# Fitting a minibinder to a Lactobacillus DUF1836 protein

The surface this binder covers, on a DUF1836 domain-containing protein from an unclassified Lactobacillus, combines helices bearing acidic and polar side chains with loops presenting aromatic rings and lysines.

Target sequence: MSLPTWDELPNFDLYMDQIVTVVNDSTNPWGGEITSSMVNNYVKHKLLDSPQKKKYNRVHVAQLIFINLMKEIFSLDEIISLKEQFLVDSKIEDRYNGFIKIFNEQLVNSSDDVNDNLSDIFGQLSSVLIAKRQIKNLLQEPDLDS

Starting binder: RKRREAEDEAERQFARFLRRIRRRAKRLDDDDDDDSDDDLDDDDREEILEQNLKLLAWALKRYRRRKKKQ

Structure prediction before any mutation:
């Protein structure tokens, strides 16, 4: 159920079928299923870095995990924008781990629900809508004047 | 061959991963499937089988971490 941190990702190169298997396993149940065709499409649109000699490394795994999770919430154009702002080349390890650790901590702290099912569903829908707007605002945060 | 389903989510995820690796390795043994293209030569297929051993070790390590976090 928890997402793998950077150090928990495979530290060896993977072929297409292998990276698809790793990412689908790593993002279950949070992400949808990805296919080889989807991976090729992501490379074509420059959302995922191109493989080297048919092989994908740990950077590709982290990128594809991010894509698989975010596509449940955001459009393709929004994911491209998030990647460019969030997963800058030299910082991908730190940014990936920052997200994963927060996600895993919140997962542990999630509480059960014992109340009305319909009221709970509306609460969750509202929380998603509000959070999505807040994320967009944070990504557009202006420079602060002193 | 049924595993203890009500036991642990970590065990279910590990079993799913093993089934996926086994299924993909079986397709490499069938070696004659798609005429179209898939440009994997014999050297690529051999390397994939070697790397599947590394993936099994990775998956086992991942399973052990999840069991300990419970």
């Amino acid at each position: 159920m928890s997402l793998p941190t950077w150090d928990e990702l495979p530290n060896f190169d993977l072929y297409m079928d292998q990276i698809v298997t790793v990412v689908n396993d790593s993002t279950n149940p949070w992400g949808g299923e990805i296919t080889s065709s989807m991976v090729n499409n992501y490379v074509k649109h420059k959302l995922l870095d191109s493989p080297q000699k048919k092989k994908y490394n740990r950077v590709h795994v982290a990128q594809l995990i991010f894509i698989n999770l975010m596509k449940e919430i955001f459009s393709l154009d929004e994911i491209i924008s998030l990647k460019e702002q969030f997963l800058v080349d030299s910082k991908i390890e730190d940014r990936y781990n920052g997200f994963i650790k927060i996600f895993n901590e919140q997962l542990v702290n999630s509480s059960d629900d014992v109340n009305d099912n319909l009221s709970d569903i509306f609460g969750q829908l509202s929380s998603v809508l509000i959070a999505k707007r807040q994320i967009k605002n944070l990504l557009q945060e202006p420079d602060l004047d002193s | 061959r049924k595993r203890r389903e009500a036991e642990d989510e970590a065990e279910r995820q590990f079993a799913r991963f093993l089934r996926r690796i086994r299924r993909r390795a079986k397709r490499l043994d069938d070696d004659d499937d798609d005429d179209s293209d898939d440009d994997l030569d014999d050297d690529d297929r051999e390397e994939i089988l070697e790397q599947n051993l590394k993936l099994l070790a990775w998956a086992l390590k991942r399973y052990r971490r999840r069991k300990k976090k419970q």

The 70-residue binder has two helices joined by an acidic loop. Helix 1 lies against target Asp17, Thr21 and Asp25, while helix 2 runs from target Tyr15 past Phe12 toward Glu8.

All structures and outcomes here are computed, with each mutation's effect inferred from a predicted interface rather than measured. Each variant mutates the running best, initially the starting binder, and is compared with it.

## K69A

Problem: What happens when a lysine at the end of helix 2 becomes alanine?

Solution: Predicted binding is essentially unchanged, and K69A is not kept. The lysine only grazes target Ser2 and Glu8, and alanine makes no lasting contact, so there seems little to lose.

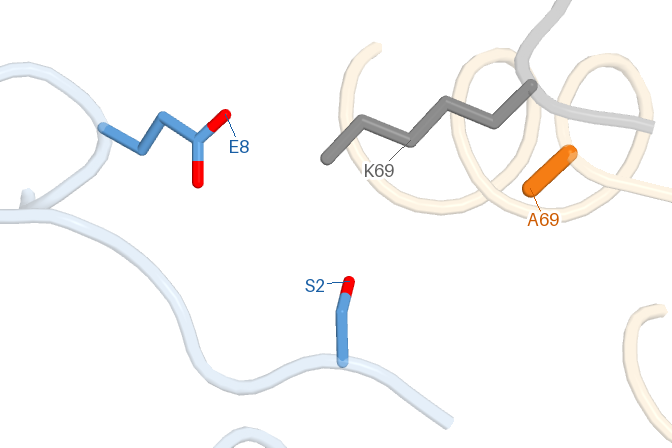
K69A near target Ser2 and Glu8, with the old side chain gray, the new one orange and target residues blue. Here and below, any dashes link polar atoms that lie close in one sampled model; the discussion ignores those that don't recur across predictions.

## Q51L

Problem: How does leucine compare with glutamine at position 51 in helix 2?

Solution: Predicted binding is greatly improved, and this variant becomes the running best. Glutamine hydrogen-bonds to the target's Asp13 backbone and rests against Tyr15. Leucine gives up that bond but nestles among target Phe12, Tyr15 and Gln18. Covering aromatic rings with a nonpolar side chain probably pays better than a hydrogen bond that competes with water.

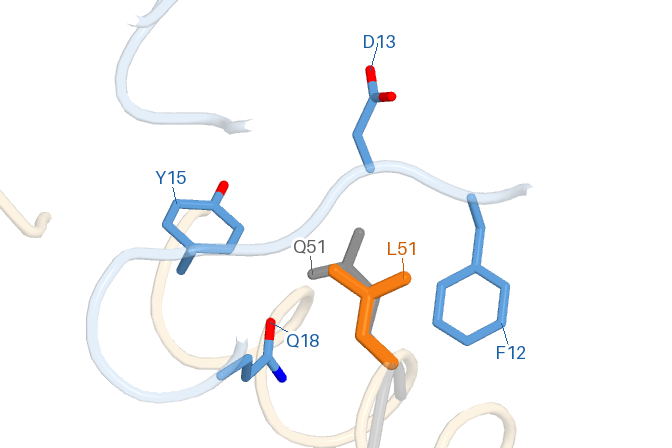
Q51L with target Phe12, Asp13, Tyr15 and Gln18.

## L55Q

Problem: What does the opposite swap do one helical turn along?

Solution: L55Q is predicted to be severely damaging and is dropped. Binder Leu55 sits against target Phe12, Leu14 and Gln18, whereas the glutamine variant cannot be placed reliably. A polar amide likely suits this largely greasy patch poorly, since it must shed water to enter.

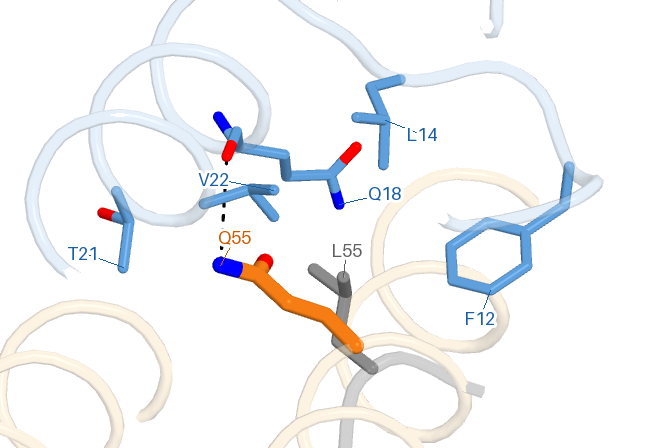
L55Q with target Phe12, Leu14, Gln18, Thr21 and Val22.

## E9F+Q13K+D39N

Problem: What comes of phenylalanine and lysine in helix 1, plus asparagine in the loop?

Solution: The combination is expected to hurt and is discarded. Binder positions 9 and 13 both lose target Met1, while Asn39 keeps the backbone hydrogen bond to target Lys54 and adds packing there. Elsewhere, binder Phe17 leaves target Val22, and binder Lys2 and Arg20 lose salt bridges to target Asp112 and Glu33. No single mutation can be blamed.

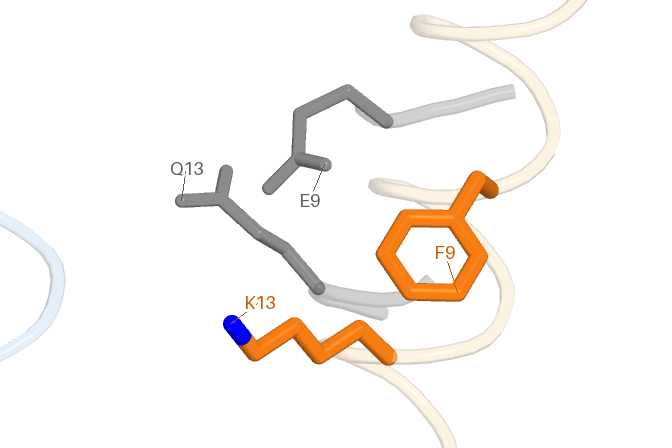
Q13K and E9F, with the old binder laid onto the new pose.

## E47D

Problem: Does the length of this acidic side chain in helix 2 matter?

Solution: E47D is predicted to be tolerated, and the running best stands. Aspartate loses packing against target Lys55 but retains the salt bridge, along with the hydrogen bond and packing at target Tyr15. The shorter reach appears sufficient.

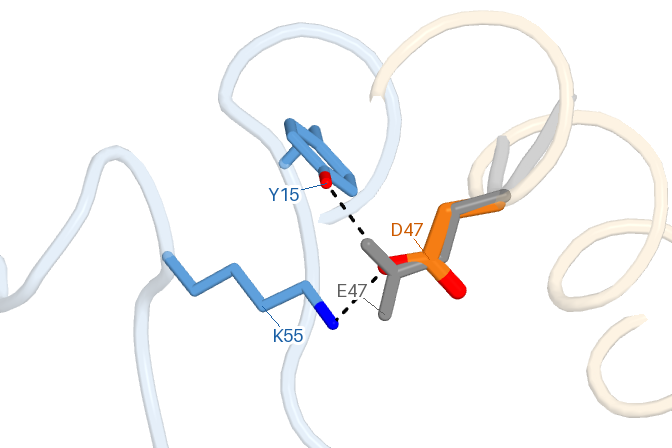
E47D beside target Tyr15 and Lys55.

## I21H+K54Y+L55D

Problem: How does histidine in helix 1 combine with tyrosine and aspartate in helix 2?

Solution: Predicted binding is sharply reduced, and the variant is dropped. Beforehand, binder Ile21 skims target Thr21, binder Lys54 leans on target Phe12, and binder Leu55 covers the greasy patch. Afterward, no dependable pose emerges. Burying a charge at 55 is a plausible cause, given L55Q, though the other mutations may contribute.

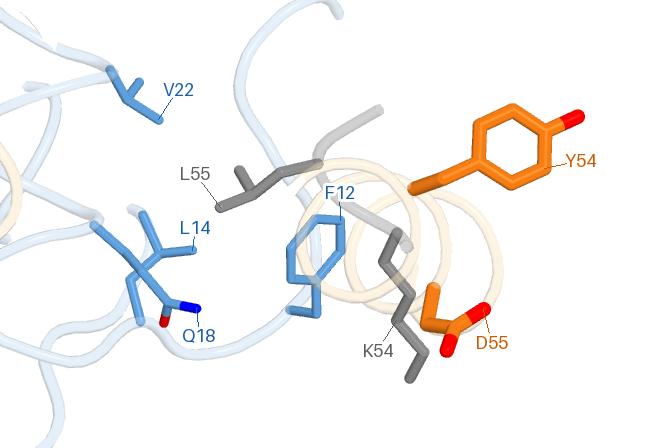
L55D and K54Y laid onto the earlier pose, with target Phe12, Leu14, Gln18 and Val22.

## Q13L+R20K+L55R

Problem: What about leucine and lysine in helix 1, with arginine in helix 2?

Solution: This set is expected to hurt badly and is rejected. In the running best, binder Gln13 touches target Met1, and binder Arg20 meets target Thr21 and pairs with Glu33. The variant has no trustworthy placement. Losing binder Leu55 from target Phe12 and Leu14 is again a suspect, although it is not isolated here.

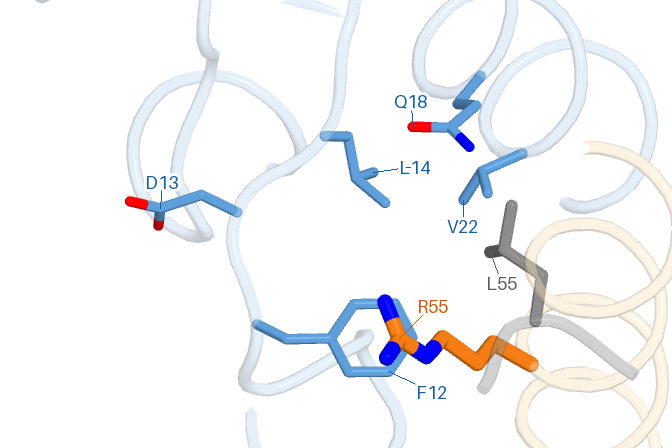
L55R laid onto the earlier pose, with target Phe12, Asp13, Leu14, Gln18 and Val22.

## F17H+W58Y+K69V

Problem: What follows from swapping a ring in each helix and putting valine near the tip?

Solution: Predicted binding is greatly reduced, so none is kept. Binder Phe17 originally covers target Thr21, Val22 and Asp25, while binder Trp58 lies on target Pro10 and Val22 and hydrogen-bonds to the Glu8 backbone. The variant's pose is uncertain. Smaller, more polar rings may cover this surface poorly; binder Lys69 has no stable contact to lose.

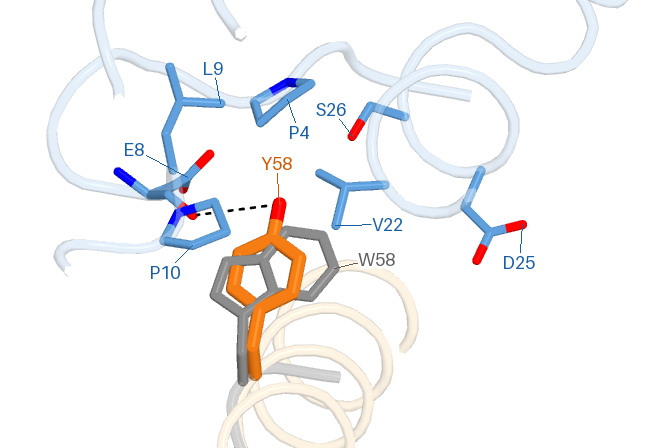
W58Y with target residues including Glu8, Pro10 and Val22.

## E9S+R24E+R66Q

Problem: How does the binder respond to neutralizing a charge in each helix and reversing another in helix 1?

Solution: Predicted binding is about the same, leaving the running best in place. Binder Glu24 still rests on target Asp17, now bringing like charges together. Binder Ser9 loosens contact with target Met1 as binder Gln66 gains it, and binder Lys69 adds a hydrogen bond to target Ser2. Gains and losses may cancel.

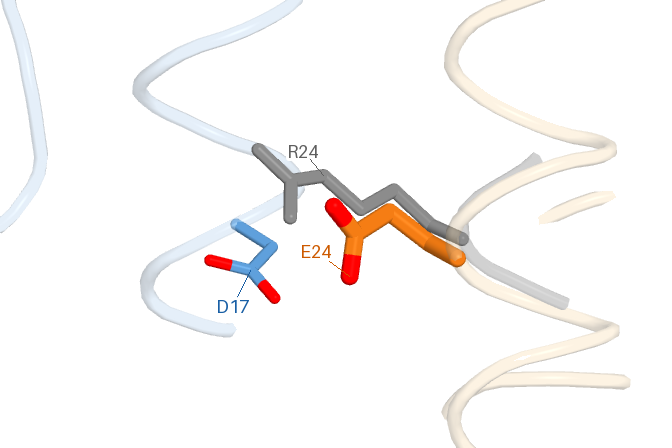
R24E beside target Asp17.

## A10L+R24Q+D35E

Problem: What do leucine and glutamine in helix 1 do alongside a longer loop acid?

Solution: Together they are predicted to be advantageous, and all three join the running best. Binder Leu10 reaches target Met1, which alanine does not. Binder Gln24 keeps arginine's packing on target Asp17 and adds hydrogen bonds to its backbone and to target Thr21. Position 35 stays out of contact, and binder Lys2 loses its salt bridge to target Asp112. The new helix 1 contacts plausibly explain the gain, but their shares are unknown.

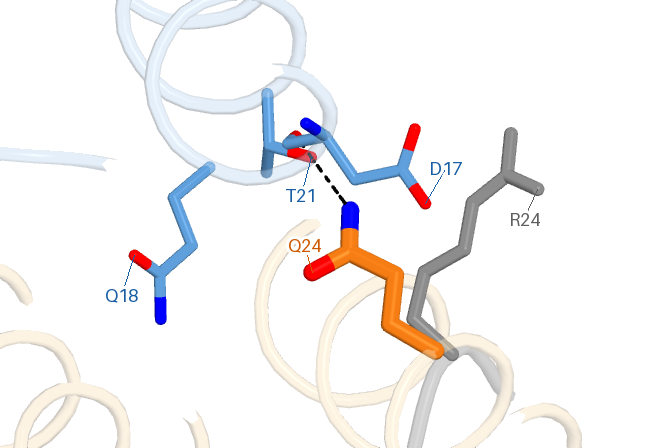
R24Q with target Asp17, Gln18 and Thr21.

## E5R+A25M+E47D

Problem: What if arginine and methionine in helix 1 accompany the shorter acid at 47?

Solution: The trio is predicted to be neutral and is not adopted. Positions 5 and 25 make no persistent target contact before or after. Binder Asp47 still engages target Tyr15 and Lys55. Binder Leu51, which packs only against target Tyr15 in the running best, regains Phe12 without evident benefit.

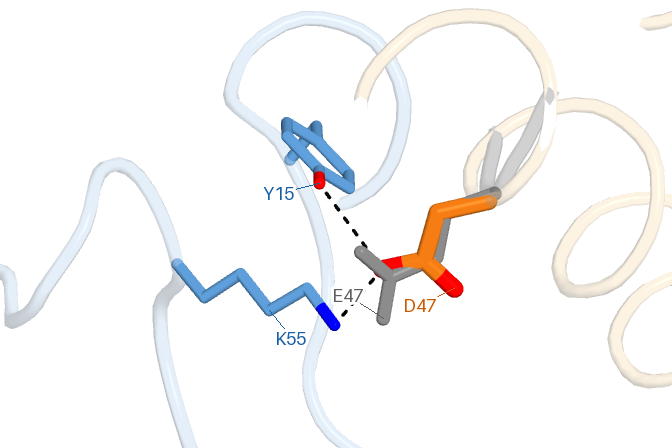
E47D with target Tyr15 and Lys55.

## E9A+D44E+N52G

Problem: What results from trimming a side chain in each helix while lengthening a helix 2 acid?

Solution: Predicted binding holds roughly steady, and the running best stays. Binder Glu44 loses the hydrogen bond to target Tyr15, and binder Gly52 the one to target Gln18. Binder positions 9, 10, 20 and 40 also shed contacts. New hydrogen bonds from binder Gln13 to target Asp25 may compensate.

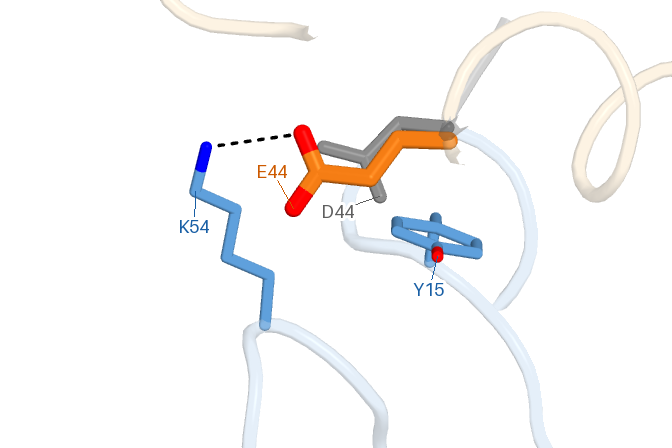
D44E beside target Tyr15 and Lys54.

## D44E

Problem: What does that longer acid do alone?

Solution: D44E is expected neither to help nor to hurt, and is not kept. Glutamate gives up the hydrogen bond to target Tyr15 but still touches that residue, and it adds packing to the salt bridge with target Lys54. The hydrogen bond seems replaceable.

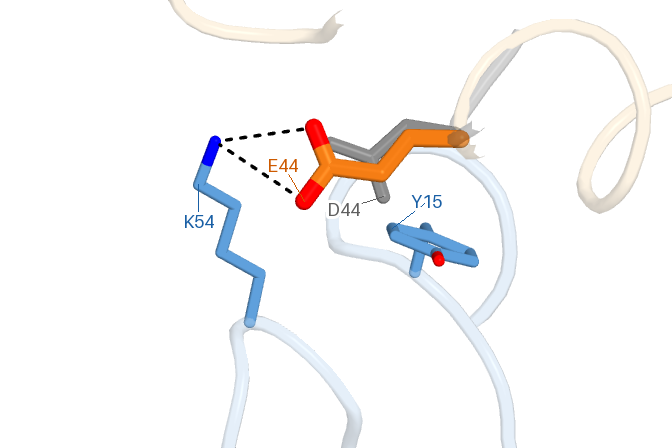
D44E with target Tyr15 and Lys54.

## D38E

Problem: How does the same lengthening play out in the loop?

Solution: Predicted binding is effectively unchanged, so binder Asp38 stays. Aspartate has no regular partner, and glutamate merely brushes target Met16 and Lys54, probably too lightly to matter.

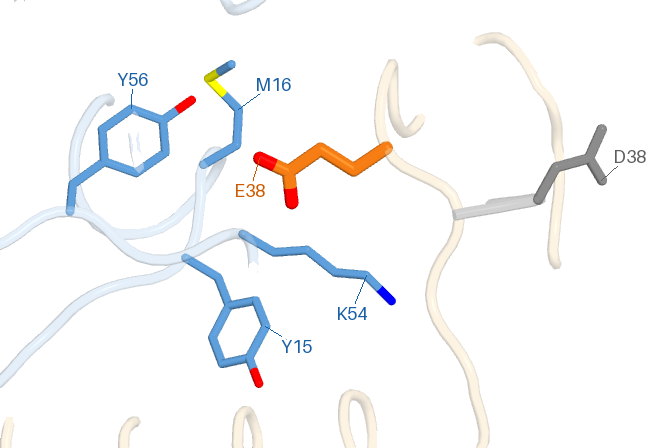
D38E near target Tyr15, Met16, Lys54 and Tyr56, with the old binder laid onto the new pose.

## Q13A+D44E+L51K

Problem: What happens when D44E is joined by alanine in helix 1 and lysine in helix 2?

Solution: Predicted binding is reduced, and the variant is set aside. Binder Lys51 keeps contact with target Tyr15 and hydrogen-bonds to the Asp13 backbone, but puts positive charge near target Lys55. Binder Ala13 loses target Met1, and binder Leu40 and Glu44 come off target Tyr15. With D44E neutral alone, suspicion falls on repulsion at 51, the trimming at 13, or both.

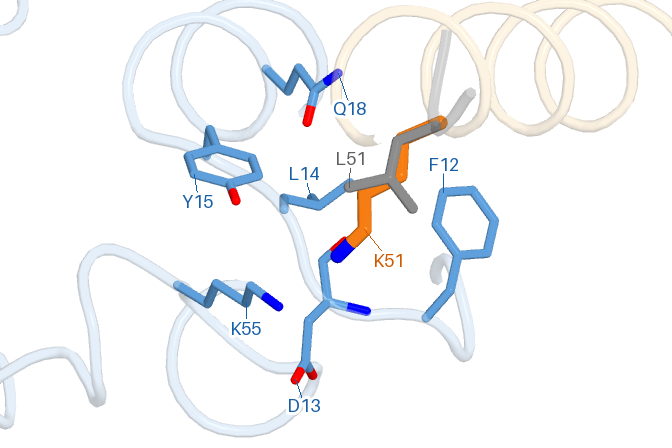
L51K with target residues including Asp13, Tyr15 and Lys55.

## Q13Y+F17L+I21L

Problem: What is the effect of reshaping three successive turns of helix 1?

Solution: The mutations are predicted to be highly damaging and are dropped. Binder Tyr13 trades target Met1 for a hydrogen bond and packing with Asp25. Binder Leu17 only grazes target Thr21, where phenylalanine spans Thr21, Val22 and Asp25, and binder Leu21 has no steady partner. Helix 1 also loses its other Met1 contacts and its salt bridge to target Glu33. The broad ring may help seat this helix.

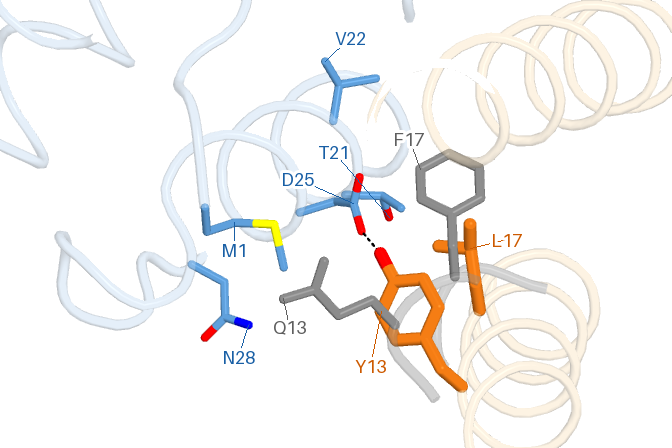
F17L and Q13Y with target Met1, Thr21, Val22, Asp25 and Asn28.

## R62K

Problem: How does lysine compare with arginine at position 62 in helix 2?

Solution: R62K is expected to hurt, so arginine stays. Both form a salt bridge with target Asp25, but only arginine also hydrogen-bonds to its backbone. The branched guanidinium group apparently offers more than charge, and contacts gained elsewhere with target Phe12 and Ser2 do not make up the difference.

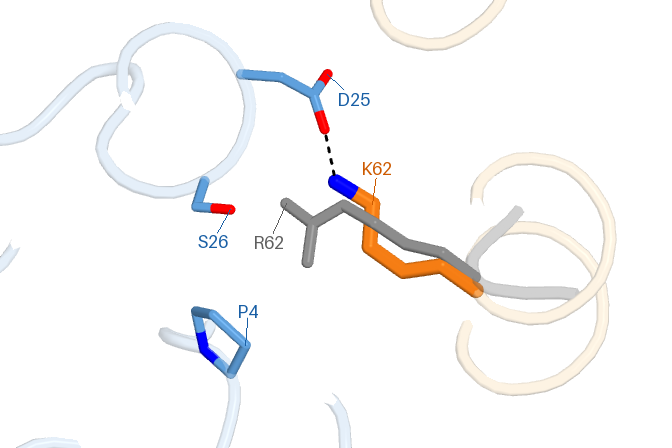
R62K with target Pro4, Asp25 and Ser26.

## Q13A+R16K+N52G

Problem: What do alanine and lysine in helix 1 bring with glycine in helix 2?

Solution: Predicted binding falls steeply, and the variant is discarded. Before mutation, binder Gln13 touches target Met1, binder Arg16 skims target Asn28, and binder Asn52 hydrogen-bonds to target Gln18. No reliable pose remains. Glycine can loosen a helix, yet N52G is tolerated in another combination, so the cause is unclear.

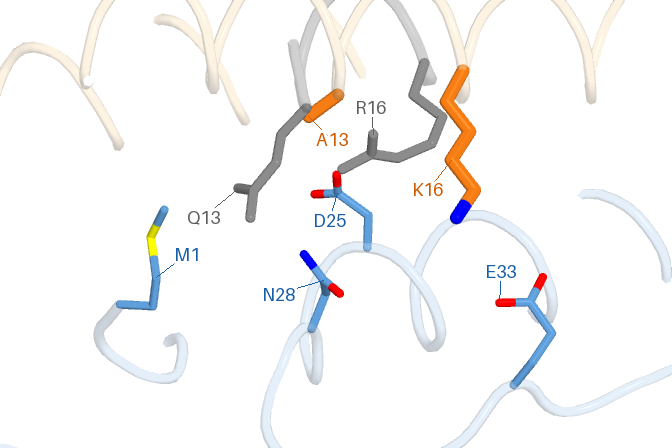
Q13A and R16K laid onto the earlier pose, with target Met1, Asp25, Asn28 and Glu33.

## R16L+E47D+R66F

Problem: What if an arginine in each helix turns hydrophobic, alongside E47D?

Solution: A large reduction in binding is predicted, and the mutations are not kept. Binder Leu16 loses a faint contact with target Asn28, binder Asp47 holds its polar contacts, and binder Phe66 settles on target Met1. Binder Glu9 and Phe17 lose target Met1 and Val22, respectively. These modest shifts do not readily explain so large a drop.

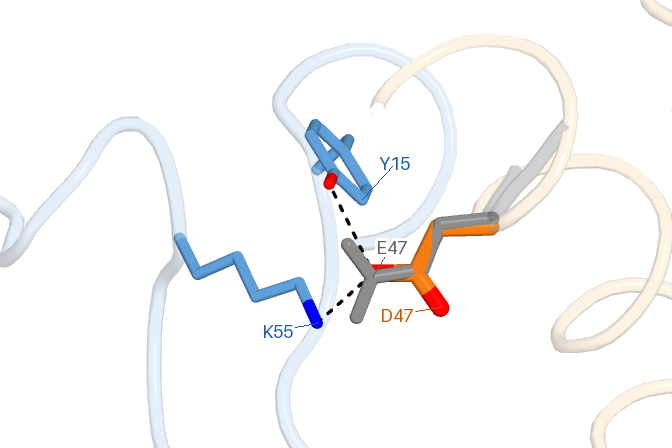
E47D next to target Tyr15 and Lys55.

## Q51L+A10L+R24Q+D35E

The overall best design carries these four mutations, and its predicted binding is greatly improved over the start, with a confidently modelled interface.

Final binder: RKRREAEDELERQFARFLRRIRRQAKRLDDDDDDESDDDLDDDDREEILELNLKLLAWALKRYRRRKKKQ

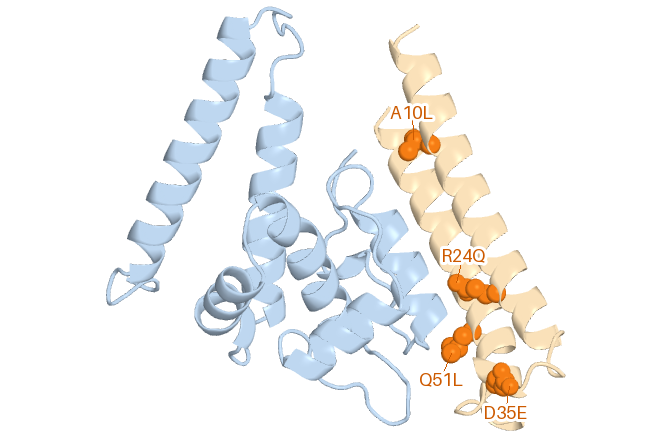
The final complex, with the target pale blue, the binder pale orange and the side chains of A10L, R24Q, D35E and Q51L as orange spheres.

## What this target wants

The predictions favor a hydrophobic center, with binder Leu51 against target Tyr15 and binder Leu55 against target Phe12 and Leu14. They also appear to favor large rings at binder Phe17 and Trp58, around target Val22, although that evidence comes from combined mutations.

Around this center, they favor arginine at binder position 62 for target Asp25. Either acid serves at binder positions 44 and 47, opposite target Lys54 and Lys55. Binder Leu10 and Gln24, facing target Met1 and Asp17, are favored as part of a group.

The changes to avoid are polar or charged residues at binder positions 51 and 55, and lysine at 62. Binder Gln13 and Arg16 also deserve caution: every variant altering either has reduced predicted binding, though neither is changed alone.